Q: What is the target?

A: A MarR-type helix-turn-helix protein from a Sphingorhabdus bacterium, possibly just one domain of it.

Q: The target sequence is MSRAAAASLGELNRGLAKIGLRHSDVSLLILVQANPRITQSDAGKLLDIQRANMVPLVSRLLELSLISKEPVDGRSQGLLLTSKGKKILKEAQAVVDHHEVKLLLSIPERLRPHLLPILHALWDSGRSKTG

The starting nanobody is QVKLQESGGGLVQPGGSLRLSCASSVPVLLMIRTGWYRQAPGKQRELVAGIRANDRTDYADSVKGRFTISRDDAKNTVFLQMNSLTTEDTAVYYCNALGFEGDDKVDYWGQGTQVTVSS

Structure prediction before any mutation:
Amino acid sequence: MSRAAAASLGELNRGLAKIGLRHSDVSLLILVQANPRITQSDAGKLLDIQRANMVPLVSRLLELSLISKEPVDGRSQGLLLTSKGKKILKEAQAVVDHHEVKLLLSIPERLRPHLLPILHALWDSGRSKTG
Amino acid sequence: QVKLQESGGGLVQPGGSLRLSCASSVPVLLMIRTGWYRQAPGKQRELVAGIRANDRTDYADSVKGRFTISRDDAKNTVFLQMNSLTTEDTAVYYCNALGFEGDDKVDYWGQGTQVTVSS
Repeated sequence: MSRAAAASLGELNRGLAKIGLRHSDVSLLILVQANPRITQSDAGKLLDIQRANMVPLVSRLLELSLISKEPVDGRSQGLLLTSKGKKILKEAQAVVDHHEVKLLLSIPERLRPHLLPILHALWDSGRSKTG
Repeated sequence: QVKLQESGGGLVQPGGSLRLSCASSVPVLLMIRTGWYRQAPGKQRELVAGIRANDRTDYADSVKGRFTISRDDAKNTVFLQMNSLTTEDTAVYYCNALGFEGDDKVDYWGQGTQVTVSS
């Protein structure tokens, strides 16, 4: 299981690198799209990414103007996608979709209905943690 | 490696126009900033124009109103339209991009293209 997941993730990361993104970049963009105004701390918890690794990730996406910060309650700041971030995420989703089709075609037909939901769950929750 | 390649320089008469292009080997829309610097003989390299990831532009005072920076994300190219050129605009023009290598910010530079404004 973990070897297959690691090999699949490696191919996905190479595809994302062609559009200048890392897997972690896309994971955060997806999460922010689904949870507007999520805090950096909460995003880190949901992505299972340590605070020390979340700081540079969020800073990178802010510097690239893919996300913005907005006050939530006067003391904390939430994350939002910019229009550029939404556009880039559509491109990233196309890479993910293409990768999933290739995976599906490599699997015996009777097993295919089950594989994509499993891979989506692994991709969303099982990304490698640095550190 | 990020590679930047300038083109469009040359010899032009005062009052004329040139358009410089900078082709990038990676998406320019994913750079923190891209732009143009210039260096005349015996002078320090100076910022001419920049365009940021959020599309904000910056211009040196000496070129405002005459030069326009733009970006074509589909072609991964940054342009500098230079109008009403004077002899003071004679310099080597360098494309610059500020991007990321991992988590670190890194400046990339082109080799430069000569612009000469002469009668």

Where is the site?

A: It spans the target's Lys18 to Ser24, Pro56 to Leu66, Lys84 and Ile88, in helices and loops. Numbering runs sequentially along each chain. All structures and outcomes here are model predictions, untested by experiment.

Q: The first round puts methionine in place of CDR1's Leu30, which rests against the target's Gly20 and Leu66. Is the predicted binder stronger or weaker?

A: Stronger, and it becomes the running best. Met30 keeps those contacts and adds Leu21 and Ile88, probably because its long, flexible chain reaches further into this hydrophobic patch.

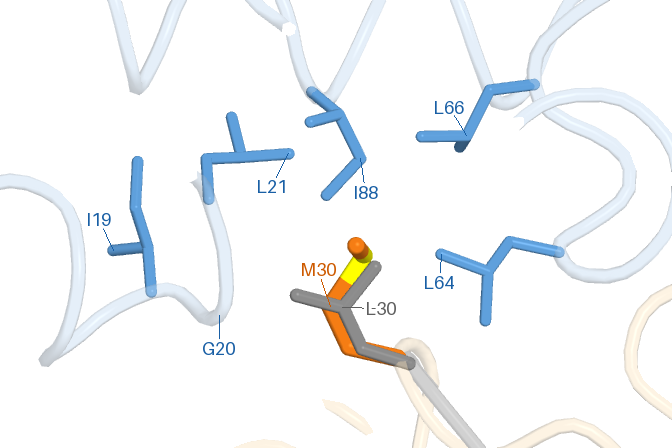
Methionine replaces Leu30 near the target's Gly20, Leu21, Leu66 and Ile88, with the old side chain gray, the new orange and target residues blue. Here and below, any dashes link polar atoms that lie close in one sampled model; some don't hold up in repeat predictions, and the text doesn't count them.

Q: Which way does affinity shift with glutamine in place of CDR3's Gly102, which grazes the target's Arg22 and Arg60?

A: Neither way; it is likely unchanged, so glycine stays. Glutamine also only skims those arginines, although the binder's Ile32 and Lys105 gain contact with the target's Glu63.

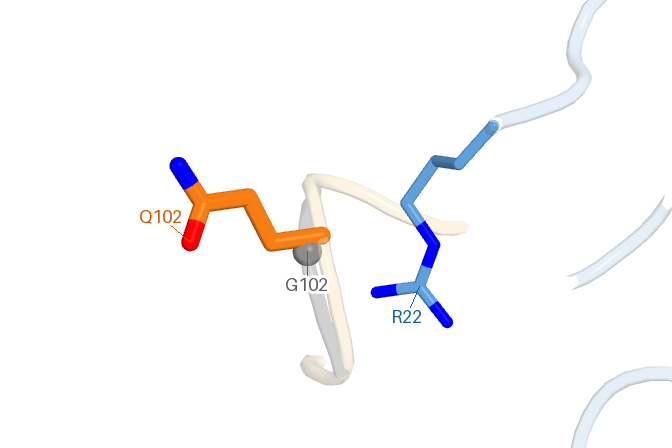
Glutamine replaces Gly102 near the target's Arg22.

Q: CDR1's Thr34 has no steady target contact. Should isoleucine in its place bind worse than the running best?

A: No, the prediction is about the same, and threonine stays. Isoleucine makes no lasting contact either.

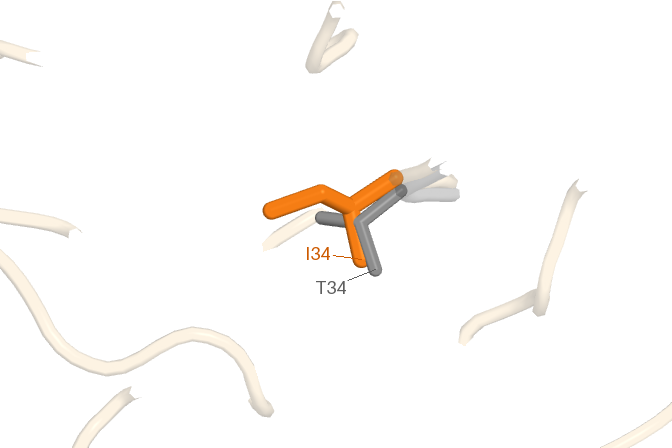
Isoleucine replaces Thr34, with no target residue close enough to draw.

Q: Next come phenylalanine in place of Leu29, tryptophan of Ile32, leucine of Phe100 and proline of Gly102. Leu29 lies against the target's Lys84 and Ile88, its backbone hydrogen-bonding to Lys84. Ile32 brushes Glu63 and Leu64, Phe100 covers Arg60, Glu63 and Leu64, and Gly102 skims the arginines. Stronger or weaker?

A: Far weaker in the prediction, with no reliable placement on the target. Bulkier CDR1 residues may crowd the interface, but no single mutation can be blamed.

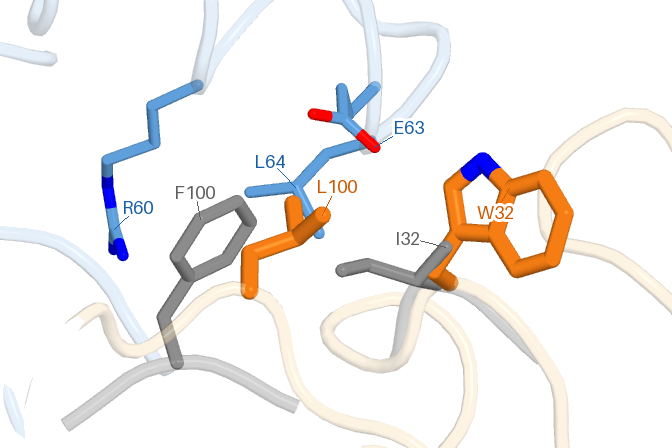
Leucine at 100 and tryptophan at 32, overlaid on the earlier pose, near the target's Arg60, Glu63 and Leu64.

Q: Where does affinity go with tyrosine in place of Leu29, beside the target's Lys84 and Ile88, and glutamine in place of CDR2's Asn54, which grazes Ser65?

A: Likely far downward, and the binding position becomes uncertain. This variant and the previous one both carry a ring at 29, suggesting limited room, though neither isolates it.

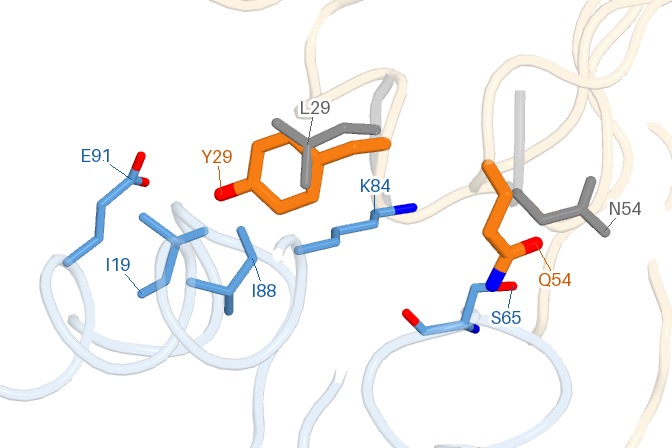
Tyrosine at 29 and glutamine at 54, overlaid on the earlier pose, near the target's Ser65, Lys84 and Ile88.

Q: Take leucine in place of Pro27, isoleucine of Leu29, valine of Phe100 and tyrosine of Gly102. Pro27 touches the target's Lys18 and Ile19; the others meet Lys84, the Leu64 area and the arginines as before. Should this bind worse?

A: Yes, far worse is expected, with no dependable docking. Losing proline's rigidity or phenylalanine's broad surface could each contribute.

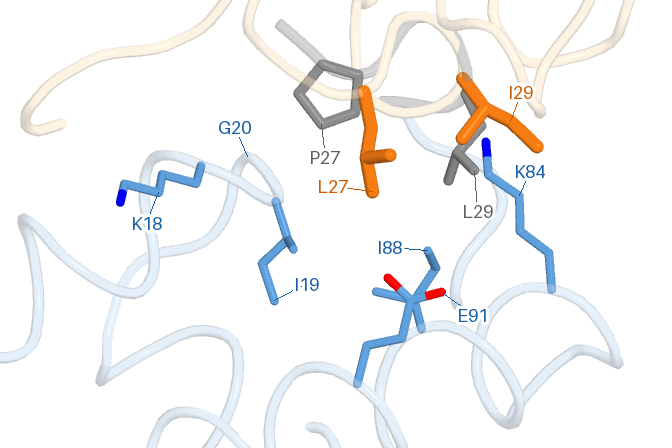
Leucine at 27 and isoleucine at 29 near the target's Lys18, Ile19, Lys84 and Ile88.

Q: Now lysine goes in place of Pro27, valine of Ala53, isoleucine of Phe100 and alanine of Gly102. CDR2's Ala53 touches the target's Leu64, its backbone hydrogen-bonding to Lys84; the rest start with the same contacts. Stronger or weaker?

A: Far weaker by prediction, again without a trustworthy pose. Lysine might repel the target's Lys18, but the mutations cannot be separated.

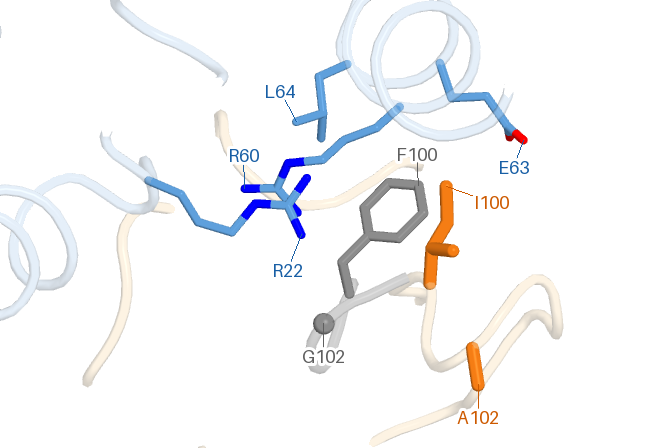
Isoleucine at 100 and alanine at 102, overlaid on the earlier pose, near the target's Arg22, Arg60, Glu63 and Leu64.

Q: How does affinity move with isoleucine in place of Met30, which fills the target's Leu21 and Leu66 patch, and histidine in place of Gly102, beside its arginines?

A: It likely drops sharply, and no convincing complex forms. Isoleucine's early branch may fit poorly where methionine reaches in, though histidine could also be responsible.

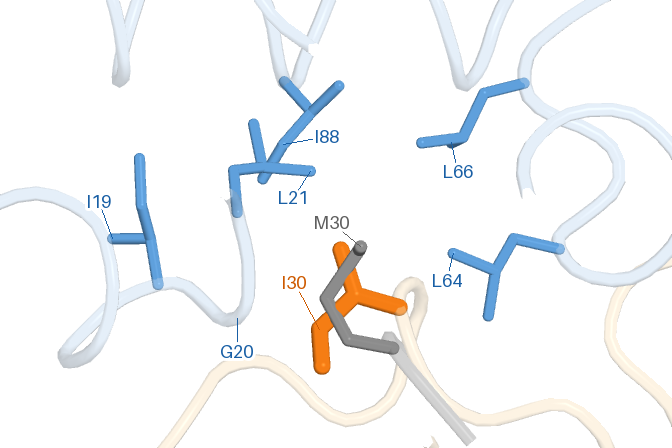
Isoleucine replaces Met30 near the target's Gly20, Leu21, Leu66 and Ile88.

Q: Consider isoleucine in place of Leu29, against the target's Lys84 and Ile88, with aspartate in place of Asn54, just reaching Ser65. Should it bind worse?

A: No, it should bind better, and both mutations join the running best. The contacts are unchanged and do not explain the gain. Ile29 alone probably did not spoil the earlier variant containing it.

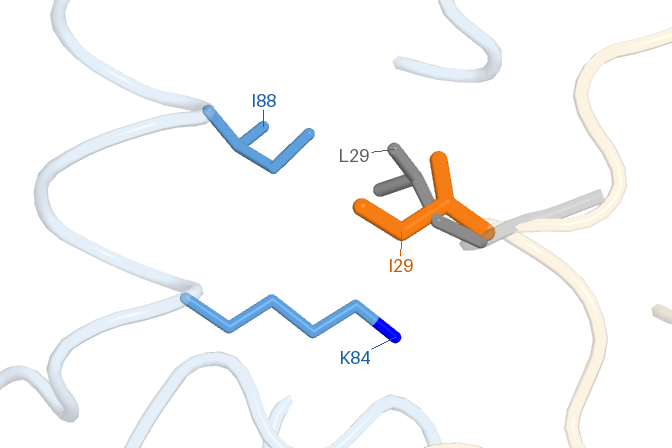
Isoleucine replaces Leu29 near the target's Lys84 and Ile88.

Q: With tryptophan in place of Met30, which contacts the target's Gly20, Leu21, Leu66 and Ile88, is the binder stronger or weaker?

A: It is predicted far weaker and finds no settled position. The large, rigid ring probably cannot fit a space that suits a slender chain.

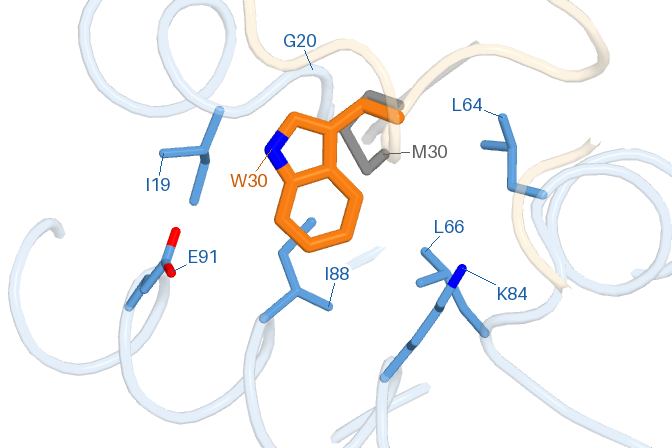
Tryptophan replaces Met30 near the target's Gly20, Leu66 and Ile88.

Q: Predict the shift for glycine in place of Ala53, at the target's Leu64 and Lys84, and methionine in place of Phe100, over Arg60, Glu63 and Leu64.

A: Affinity likely falls steeply. Gly53 merely brushes Ser65 and Lys84, and Met100 loses Glu63. A new backbone hydrogen bond from the binder's Gly102 to Arg60 apparently cannot compensate.

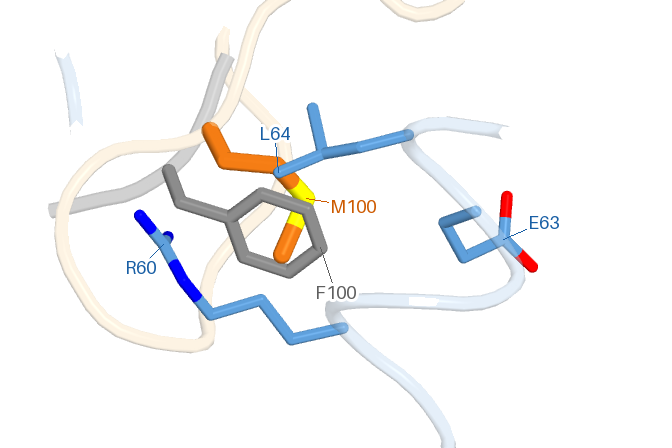
Methionine replaces Phe100 near the target's Arg60, Glu63 and Leu64.

Q: Next, lysine goes in place of Arg52, serine of Ala53, isoleucine of Thr57 and tyrosine of Asp103. Arg52 and Thr57 lack steady contacts, Ala53 meets the target's Leu64 and Lys84, and CDR3's Asp103 touches Pro56 and forms a salt bridge with Arg22. Should this bind worse?

A: No, better is predicted, and all are carried forward. Ser53 keeps alanine's contacts and adds hydrogen bonds to Ser65 and the Glu63 backbone. Tyr103 gives up the salt bridge to lie across Pro56, Leu57 and Arg60. Lys52 and Ile57 stay clear, while the binder's Ile29 loses Ile88. The hydroxyl and the ring are plausible contributors, but neither is isolated.

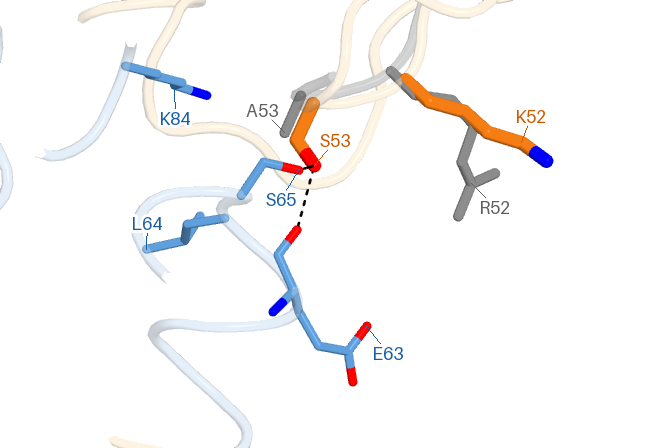
Serine at 53 and lysine at 52, with the target's Glu63, Leu64, Ser65 and Lys84.

Q: The binder's Arg33 and Gly99 make no steady target contact. With glutamate and leucine in their respective places, is it stronger or weaker?

A: Weaker, in the model. Neither new residue engages the target, but the binder's Arg71 now sits near the like-charged target Lys84. Altered loop shape may be responsible.

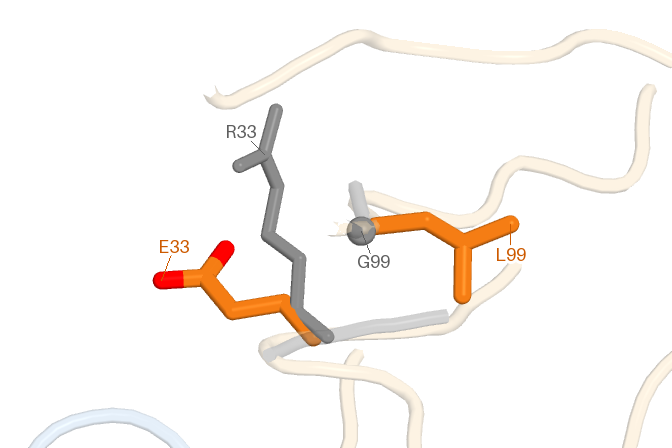
Glutamate at 33 and leucine at 99, with no target residue close enough to draw.

Q: Which way does affinity go with only isoleucine in place of Phe100, over the target's Arg60, Glu63 and Leu64?

A: Likely downward. Like methionine, isoleucine keeps Arg60 and Leu64 but loses Glu63, suggesting that the ring's breadth matters.

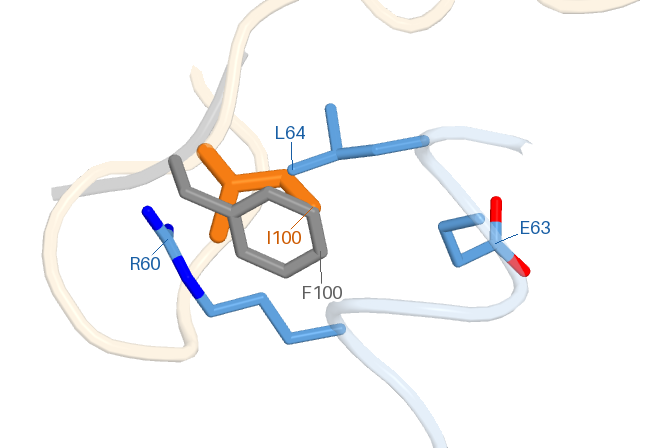
Isoleucine replaces Phe100 near the target's Arg60, Glu63 and Leu64.

Q: Take proline in place of Ile29, serine of Met31, leucine of Ile32 and phenylalanine of Tyr103. These currently meet the target's Lys84, Leu64 (lightly), Glu63, and Pro56, Leu57 and Arg60, respectively. Should this bind worse?

A: Yes, far worse is predicted. Pro29 keeps the backbone hydrogen bond but no longer nestles against Lys84. Leu32 adds Leu64, while Ser31 and Phe103 retain the old contacts. Such small differences do not explain so large a drop.

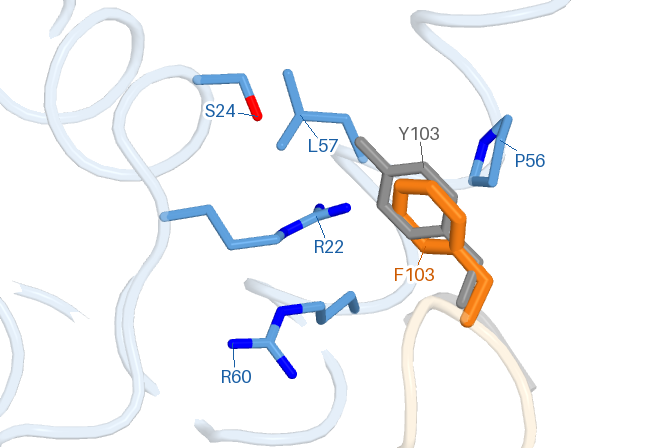
Phenylalanine replaces Tyr103 near the target's Pro56, Leu57 and Arg60.

Q: Which design is best overall?

A: The one carrying Ile29, Met30, Lys52, Ser53, Asp54, Ile57 and Tyr103. It is predicted to bind far better than the start, with moderate confidence in its interface.

Its sequence is QVKLQESGGGLVQPGGSLRLSCASSVPVIMMIRTGWYRQAPGKQRELVAGIKSDDRIDYADSVKGRFTISRDDAKNTVFLQMNSLTTEDTAVYYCNALGFEGYDKVDYWGQGTQVTVSS

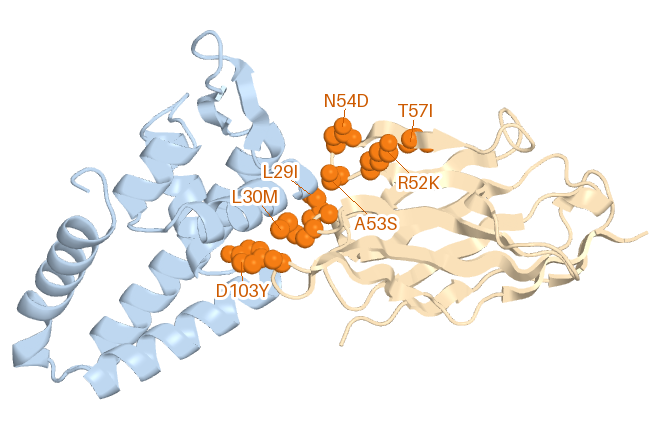
The final complex, target pale blue and binder pale orange, with side chains that differ from the start as orange spheres.

Q: What does this target want from a binder?

A: The predictions favor slender, hydrophobic methionine at 30 for the target's Leu21, Leu66 and Ile88, and phenylalanine at 100 across Arg60, Glu63 and Leu64. With less certainty, they favor an aliphatic residue at 29 against Lys84, a small hydrogen-bonding one at 53 near Ser65, and tyrosine at 103 over Pro56 and Leu57. The binder's Ile32 and Lys105 also engage the target's Glu63, the lysine through a salt bridge. Avoid tryptophan at 30 and losing the ring at 100, and be wary of rings at 29 or replacing Pro27, which appear only alongside other mutations.